# Side-chain replacements in a minibinder against a DUF6884 domain

The surface covered by the binder centred on a helix of the target that displayed aromatic and aliphatic side chains among a few charged ones. Beside it lay short strands and loops carrying a tryptophan and several acidic residues. The target was a DUF6884 domain-containing protein from Catenulisporales, and the binder was a helical miniprotein of 66 residues.

Target sequence: MATSTAASIILVGDGTAQLSEPVAARDLYVSPLFASRRAQAEESGVPWFVVSGRWGLIDPDEVIAPYSFSFTQQSVNYRRAWGRFVAEQLCLVASVGRDTVVEINAGGAYAAALVNPIQYLGAQVRRATVDANGAGHEPR

Starting binder sequence: EEEEEEEEEEREEREFDEDWEPELERRSERLLERLEKRDVSDEEKEQIERRLNEWAKKFLRFLRKP

This is the structural model for those sequences.
């Protein structure tokens, strides 16, 4: 019975709307979507991290200067290399294996790049539940 | 593949190496501090670090592309 298992780690995608000064990553991104994802991650009590197409895995307490970057405009090879790099970074902060559930709360391009390399390491990957109010959400 | 990209690159610009490599390495060091606090064997830590270094090098080459 492989029913819902609580997440072991939550990954939250960065965003383009950012403060104008270096601050802790948890505070750098100011879109309503990021704020909602941060709030859900923090309420869960589960360790969580930011993922950035420019920097990879980011500790939420790390001070990050604002930056401009478009992950979806990068090549397929970039996105593949990025996904593997982030999966290897994840091994620094958690045991990534059969009992690990990684929840991805990020846009479709980030999720698409991360699923395979994380599964290759043996973990389960779960997309964050789009809320019950649904939105024309199509993960892509 | 890497040689093909360098072939067409104009030439190494000093500003790319100055900003990107040191900053990305510093972020990896902060995450490596978390690894040191995990209860895993020295051998496992070495494997994790070796794989990370290999993939970091591959990823950094894509970051230098304009």
């Amino acid at each position: 019975m492989a029913t819902s298992t609580a997440a072991s780690i939550i990954l939250v995608g960065d965003g383009t709307a950012q403060l104008s000064e270096p601050v802790a990553a948890r505070d750098l991104y100011v879109s309503p979507l990021f704020a909602s994802r941060r709030a859900q991650a923090e309420e869960s009590g589960v360790p969580w991290f930011v993922v950035s197409g420019r920097w990879g895995l980011i500790d939420p307490d790390e001070v990050i200067a604002p930056y401009s970057f478009s992950f979806t405009q990068q090549s397929v090879n970039y996105r593949r290399a990025w996904g593997r790099f982030v999966a290897e970074q994840l091994c620094l902060v958690a045991s990534v294996g059969r009992d690990t559930v990684v929840e991805i709360n990020a846009g479709g391009a980030y999720a698409a790049a991360l699923v395979n390399p994380i599964q290759y390491l043996g973990a389960q990957v779960r997309r964050a539940t789009v809320d019950a109010n649904g939105a024309g959400h199509e993960p892509r | 593949e890497e040689e093909e990209e360098e072939e067409e690159e104009e030439r190494e610009e000093r500003e790319f190496d100055e900003d990107w490599e040191p900053e990305l390495e510093r972020r990896s060091e902060r995450l490596l501090e978390r690894l040191e606090k995990r209860d895993v064997s020295d051998e496992e830590k070495e494997q994790i670090e070796r794989r990370l270094n290999e993939w970091a090098k591959k990823f950094l080459r894509f970051l230098r592309k304009p």

All structures and outcomes described here were predicted computationally, and none was measured in an experiment.

In the starting model, the binder's second helix ran from the target's R54 and W55 to its L92 and V93, while the third helix lay along the target's helix from N77 to L92. At each step, a variant was made from the best design so far, called the template, and compared with it. Both chains had a W55 and, at times, an E62, so these are identified by chain.

## Step 1: L52I

Replacing L52 in the binder's third helix with isoleucine was predicted to be deleterious. Both side chains rested against the target's F85, E88, Q89 and L92, although the binder's R27 lost its packing against the target's E62. With the local partners unchanged, the contacts offered little explanation, and isoleucine may simply have fitted the space less well. The starting design remained the template.

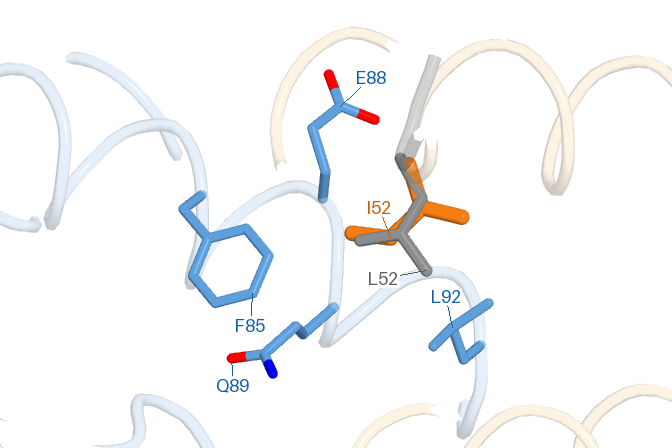
L52I beside the target's F85, E88, Q89 and L92, with the old side chain in gray, the new one in orange and target residues in blue. These views use one predicted model apiece and draw its polar contacts as dashes; the text goes by what most predictions agree on, which may be fewer bonds.

## Step 2: W55D

The variant carrying W55D, also in the third helix, underperformed in silico and was discarded. The binder's tryptophan had lain against the target's R84 and E88. Aspartate formed a salt bridge with R84 but also brought a negative charge close to E88, and the binder's R27 lost contact with the target's I64. Repulsion, together with the cost of stripping water from a carboxylate, plausibly outweighed the new ion pair.

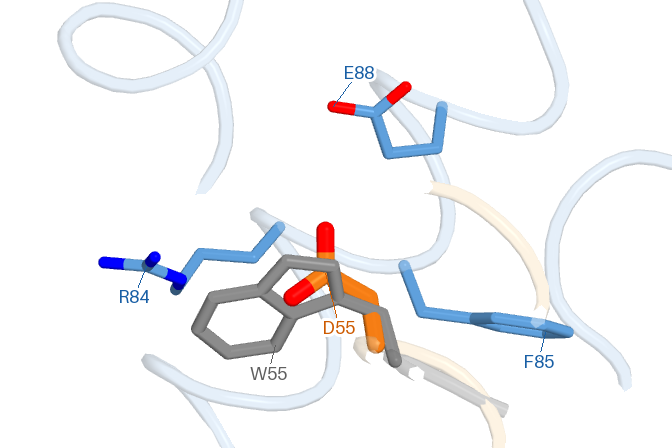
The binder's W55D with the target's R84, F85 and E88.

## Step 3: E21M and V40L

Together, E21M in the second helix and V40L in the following loop were predicted to be beneficial. Neither position touched the target consistently, before or after. Elsewhere, the binder's L31 gained packing against the target's D59 and its I48 against L92, while its R27 lost packing against the target's E62. The effect was presumably indirect and could not be assigned to either replacement. Both entered the template.

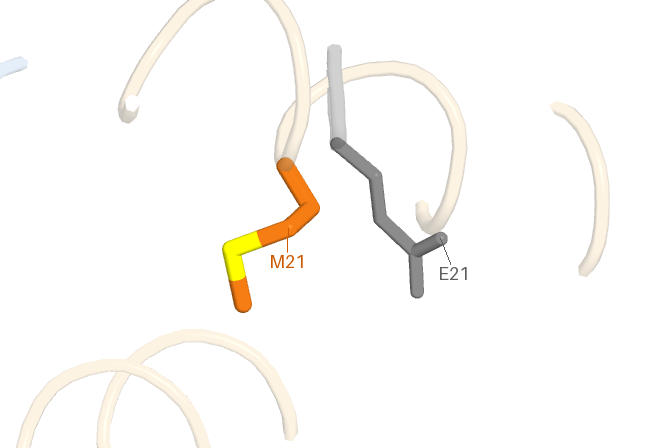
E21M, with no target residue close enough to be drawn.

## Step 4: R27G, L35Y and R38E

Combining R27G, L35Y and R38E was predicted to destabilize the complex severely. No reliable binding pose emerged, so only the former contacts could be examined. In the second helix, R27 had lain against the target's W55 and I64 and hydrogen-bonded to the backbone of V63, while L35 had met L92. From the loop, R38 had hydrogen-bonded to the target's S95 and to the backbone of C91 and A94.

Glycine removes a side chain and tends to weaken a helix, and glutamate cannot donate hydrogen bonds as arginine does. Either change, or the bulkier tyrosine, could have contributed. The template was kept.

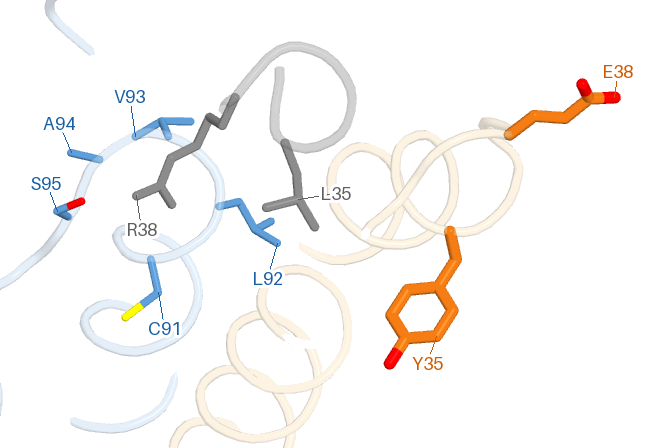
R38E and L35Y laid onto the earlier design's pose, near the target's C91, L92, V93, A94 and S95.

## Step 5: W20Q

On its own, W20Q underperformed by a wide margin in silico and was not adopted. This tryptophan, early in the second helix, had packed against the target's R54. Glutamine formed a hydrogen bond to the same residue, while the binder's R27 and R30 lost packing against the target's I64, D59 and D61, and a few contacts appeared elsewhere. An indole ring offers arginine a broad face and the possibility of a cation–π interaction, which a small amide apparently could not replace.

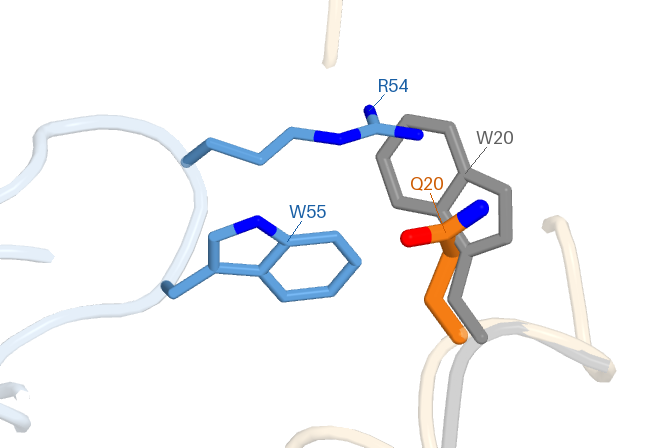
W20Q with the target's R54 and W55.

## Step 6: E23L and R38S

The pair E23L and R38S was predicted to be strongly deleterious, leaving the template unchanged. Leucine at position 23 preserved the second helix's contact with the target's W55. Serine at position 38, however, kept none of the arginine's hydrogen bonds or its packing against the target's V93 and A94, and the binder's I48 lost contact with L92. The shortened loop side chain was the likelier cause, although it was not tested alone.

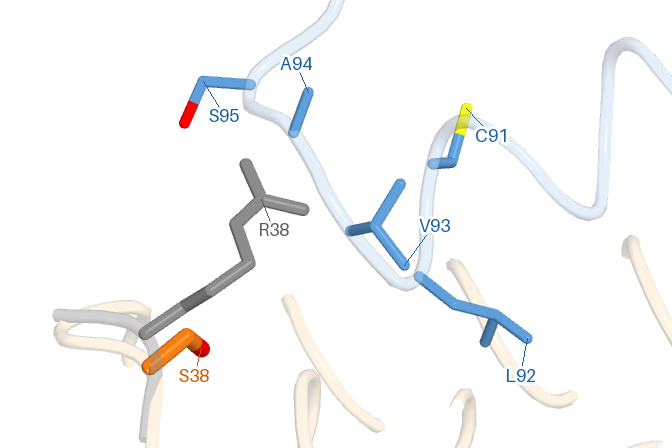
R38S beside the target's C91, L92, V93, A94 and S95.

## Step 7: R26Y, R34G and F62E

With R26Y, R34G and F62E, the design underperformed heavily in silico, and it was set aside. In the second helix, tyrosine only grazed the target's E62, with which R26 had formed a salt bridge. Glycine gave up R34's salt bridge to the target's D59 and its packing against F49 and V93. In the third helix, F62 had touched the target's N77, Y78 and A81, whereas glutamate reached only A81. The pose also shifted. Removing positive charges from beside an acidic loop was a plausible cause, but the individual effects could not be separated.

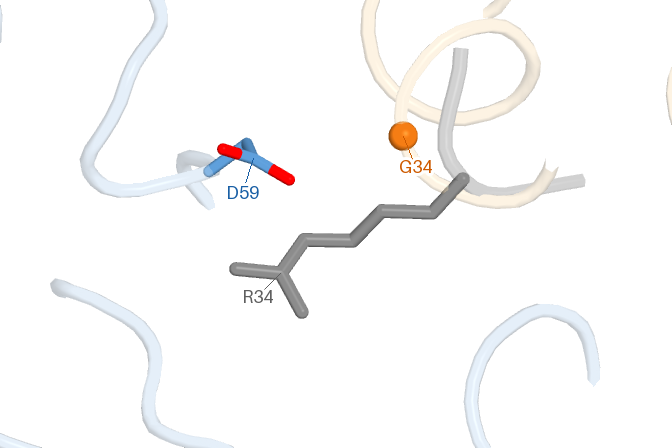
R34G near the target's D59, with the old binder laid onto the new pose.

## Step 8: L35F, L52V and F62E

The combination of L35F, L52V and F62E was predicted to stabilize the complex, and it became the template. At the end of the second helix, phenylalanine exchanged the leucine's contacts with the target's L92 for packing against F49, D59 and V93, a largely hydrophobic patch suited to a ring. Valine retained the partners of L52, and glutamate at position 62 lay against the target's N77 and Y78. The binder's R27 also gained a salt bridge to the target's E62.

No single replacement could be credited. Still, F62E was evidently tolerable in this setting, and the success of a design containing valine argued against branching near the backbone as a sufficient explanation for step 1.

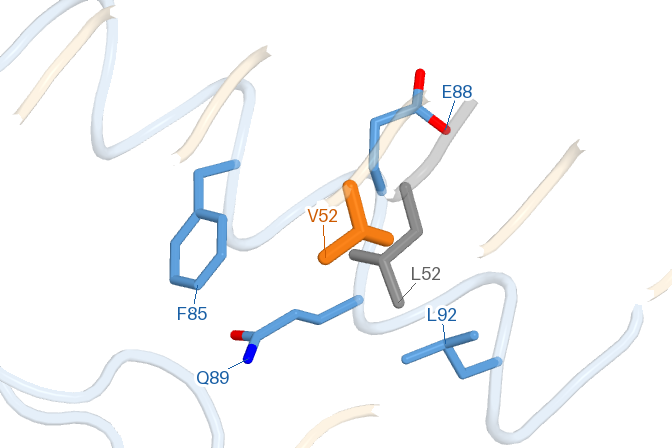
L52V among the target's F85, E88, Q89 and L92.

## Step 9: R38L

R38L was predicted to be neutral, so the template retained arginine. Leucine lost the hydrogen bonds to the backbone of the target's C91 and A94 but packed along L92, V93, A94 and S95. Nonpolar contact appeared to compensate for the polar bonds. Taken with step 6, this suggested that reaching the target mattered more at this loop position than carrying a positive charge.

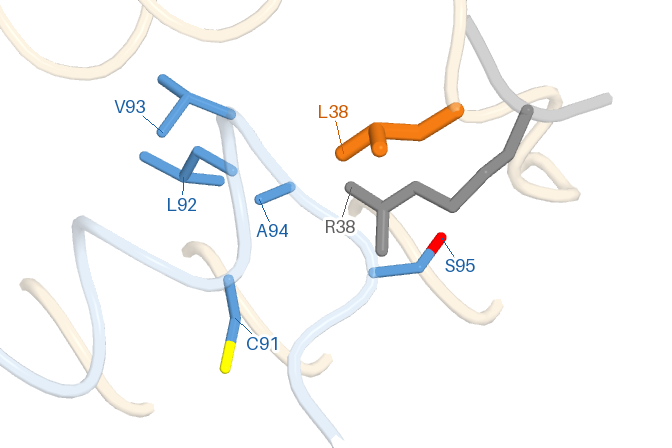
R38L with the target's C91, L92, V93, A94 and S95.

## Step 10: I48R and E62A

Introducing I48R and E62A into the binder's third helix made no appreciable difference in silico, and neither was carried forward. Arginine traded the isoleucine's packing against the target's C91 and L92 for a hydrogen bond to the backbone of C91. Alanine still touched the target's N77 and Y78. Both positions seemed permissive, though opposing effects could have cancelled.

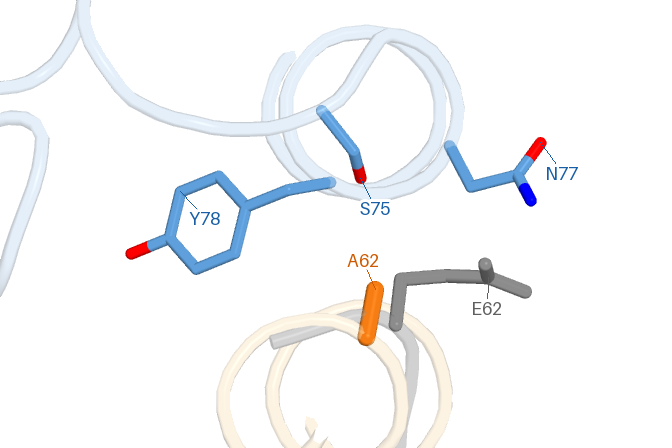
The binder's E62A near the target's S75, N77 and Y78.

## Step 11: R30E, I48L and R51Y

A large destabilization of the complex was predicted for R30E, I48L and R51Y, and the variant was rejected. It could not be placed on the target with confidence. In the template, R30 of the second helix had formed a salt bridge with the target's D59, and R51 of the third helix with E88, while I48 had rested on C91 and L92. Losing these ion pairs and placing a glutamate beside the target's acidic loop probably mattered more than the conservative change to leucine, although none was isolated.

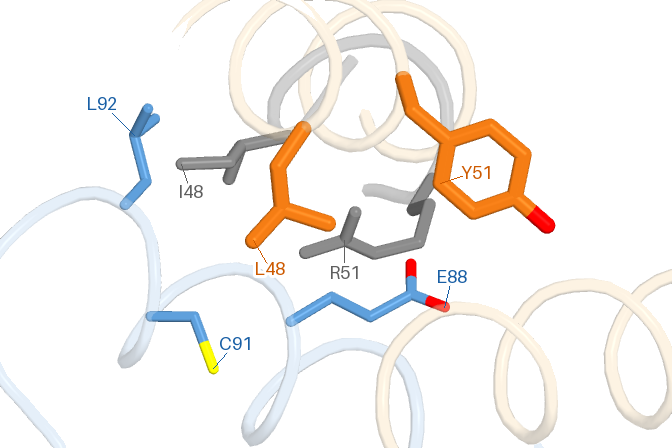
R51Y and I48L with the target's E88, C91 and L92.

## Step 12: W55A

Truncating the binder's tryptophan by W55A was predicted to be neutral, and the template stood. The ring had touched the target's A81, R84 and F85, whereas alanine touched only F85. Meanwhile, the binder's W20 gained packing against the target's W55. A large side chain thus appeared dispensable at position 55, which suggested that the penalty in step 2 arose from the aspartate itself more than from the missing ring.

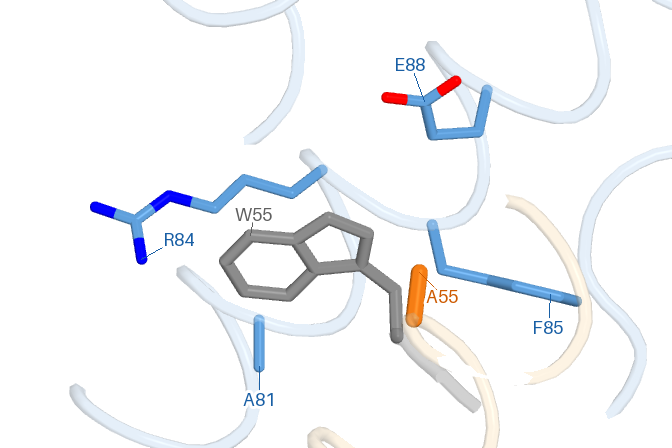
The binder's W55A beside the target's A81, R84, F85 and E88.

## Step 13: L63V

The L63V variant outperformed the template in silico and replaced it. Near the end of the third helix, leucine had packed against the target's F69 and Y78, whereas valine touched only Y78. The binder's E23 no longer lay close to the like-charged E62 of the target, but its R30 lost the salt bridge to D59. The smaller side chain may have let the helix settle more comfortably, although the contacts did not clearly explain the gain.

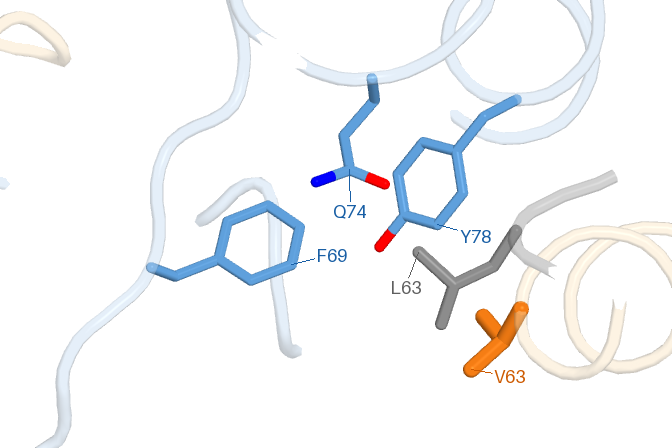
L63V with the target's F69, Q74 and Y78.

## Step 14: W20Q, S41D and P66Q

Made together, W20Q, S41D and P66Q were predicted to be deleterious and were not retained. Glutamine at position 20 only brushed the target's R54 and W55, where tryptophan had packed against R54. Loop position 41 made no lasting contact in either form, and the C-terminal glutamine made only marginal contact with the target's Q74. Given step 5, loss of the tryptophan was the most likely cause.

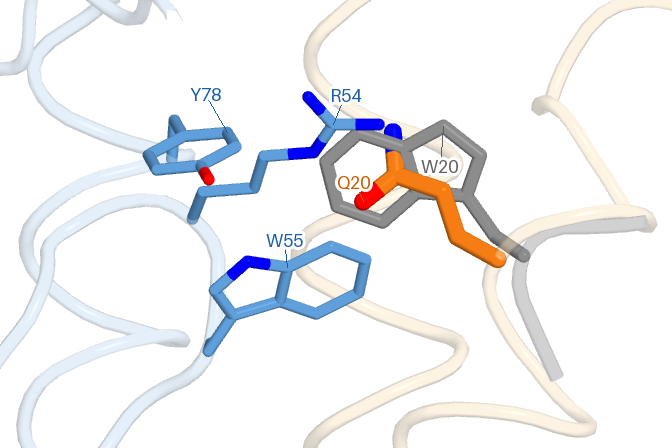
W20Q near the target's R54, W55 and Y78.

## Step 15: E23V, W55A and P66Q

The design bearing E23V, W55A and P66Q underperformed in silico, so the template was kept. Valine at position 23 scarcely reached the target's W55, against which the glutamate had packed. Alanine at position 55 touched the target's F85 and E88 instead of R84 and F85, and the terminal glutamine gained a hydrogen bond to S75. Since W55A alone had been neutral on an earlier template, suspicion fell on the shorter, less helix-favoring valine, though P66Q or the combination could not be excluded.

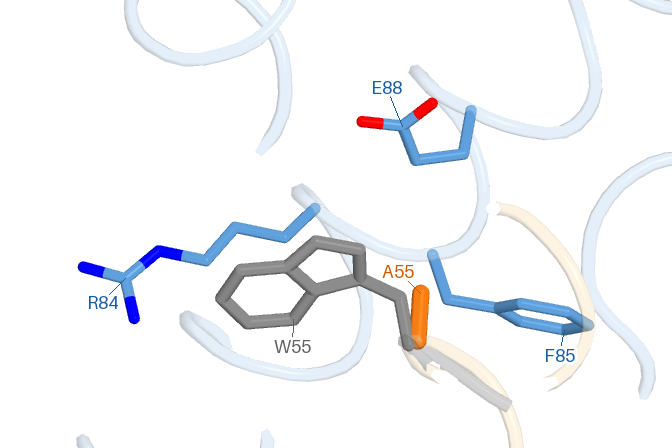
The binder's W55A with the target's R84, F85 and E88.

## Step 16: D39V

The single replacement D39V was predicted to destabilize the complex greatly, yielding no dependable pose, and was discarded. D39 lay in the loop between the second and third helices and had no persistent contact with the target, so the interface did not explain the result. Aspartate often supports turns that valine accommodates poorly, and it may have helped to position the neighboring R38 and the two helices.

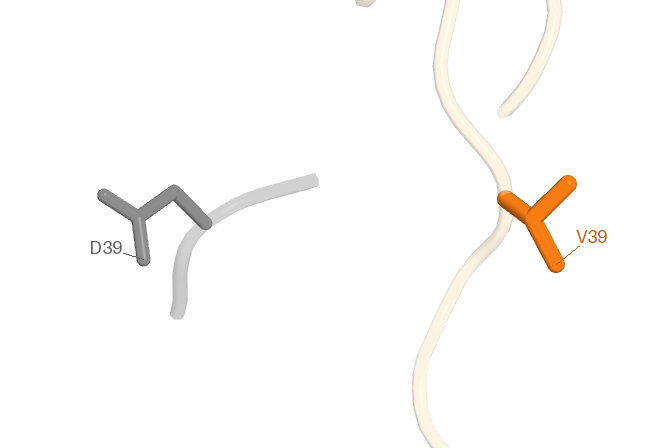
D39V laid onto the earlier design's pose, with no target residue close enough to be drawn.

## The resulting design

The best design was the template established in step 13, carrying E21M, L35F, V40L, L52V, F62E and L63V.

Final binder sequence: EEEEEEEEEEREEREFDEDWMPELERRSERLLERFEKRDLSDEEKEQIERRVNEWAKKFLREVRKP

It far outperformed the starting design in silico, and its interface was predicted with confidence. In this model, the binder's F35 rested on the target's L92, so the contacts it made in step 8 were not fixed. The binder's acidic N-terminal region also touched the target's T16, R37, F69 and S70, but was not probed by any replacement.

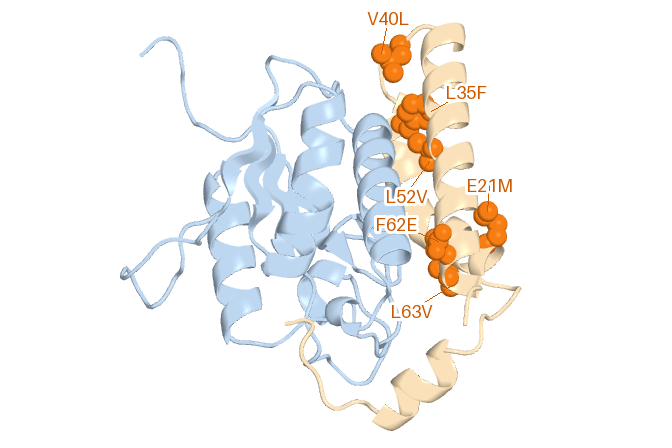
The final complex, with the target in pale blue, the binder in pale orange and side chains that differ from the start as orange spheres.

## What the predictions favored at this surface

The predictions favored hydrophobic coverage of the target's Y78, F85 and L92, supplied by the binder's L24, L32, F35, I48, V52, A56, F59 and V63, with L31 against the target's F49 and L57. Several of these were never varied. Larger was not always better, since valine was preferred to leucine at position 63 and alanine was tolerated at position 55.

Around this core, the clearest preference was for tryptophan at position 20, against the target's R54. Position 38 appeared to need enough length to reach the target's C91 to S95 segment, with arginine or leucine serving. Arginines at 27, 30, 34 and 51 complemented the target's acidic residues D59, E62 and E88, although the evidence for keeping them came only from combined replacements. Binder position 62 accepted varied side chains.

The predictions disfavored glutamine at position 20, isoleucine at 52, aspartate at 55 beside the target's E88, and combinations that removed several interface arginines. They also favored keeping the binder's D39, a residue that mattered despite having no steady contact with the target.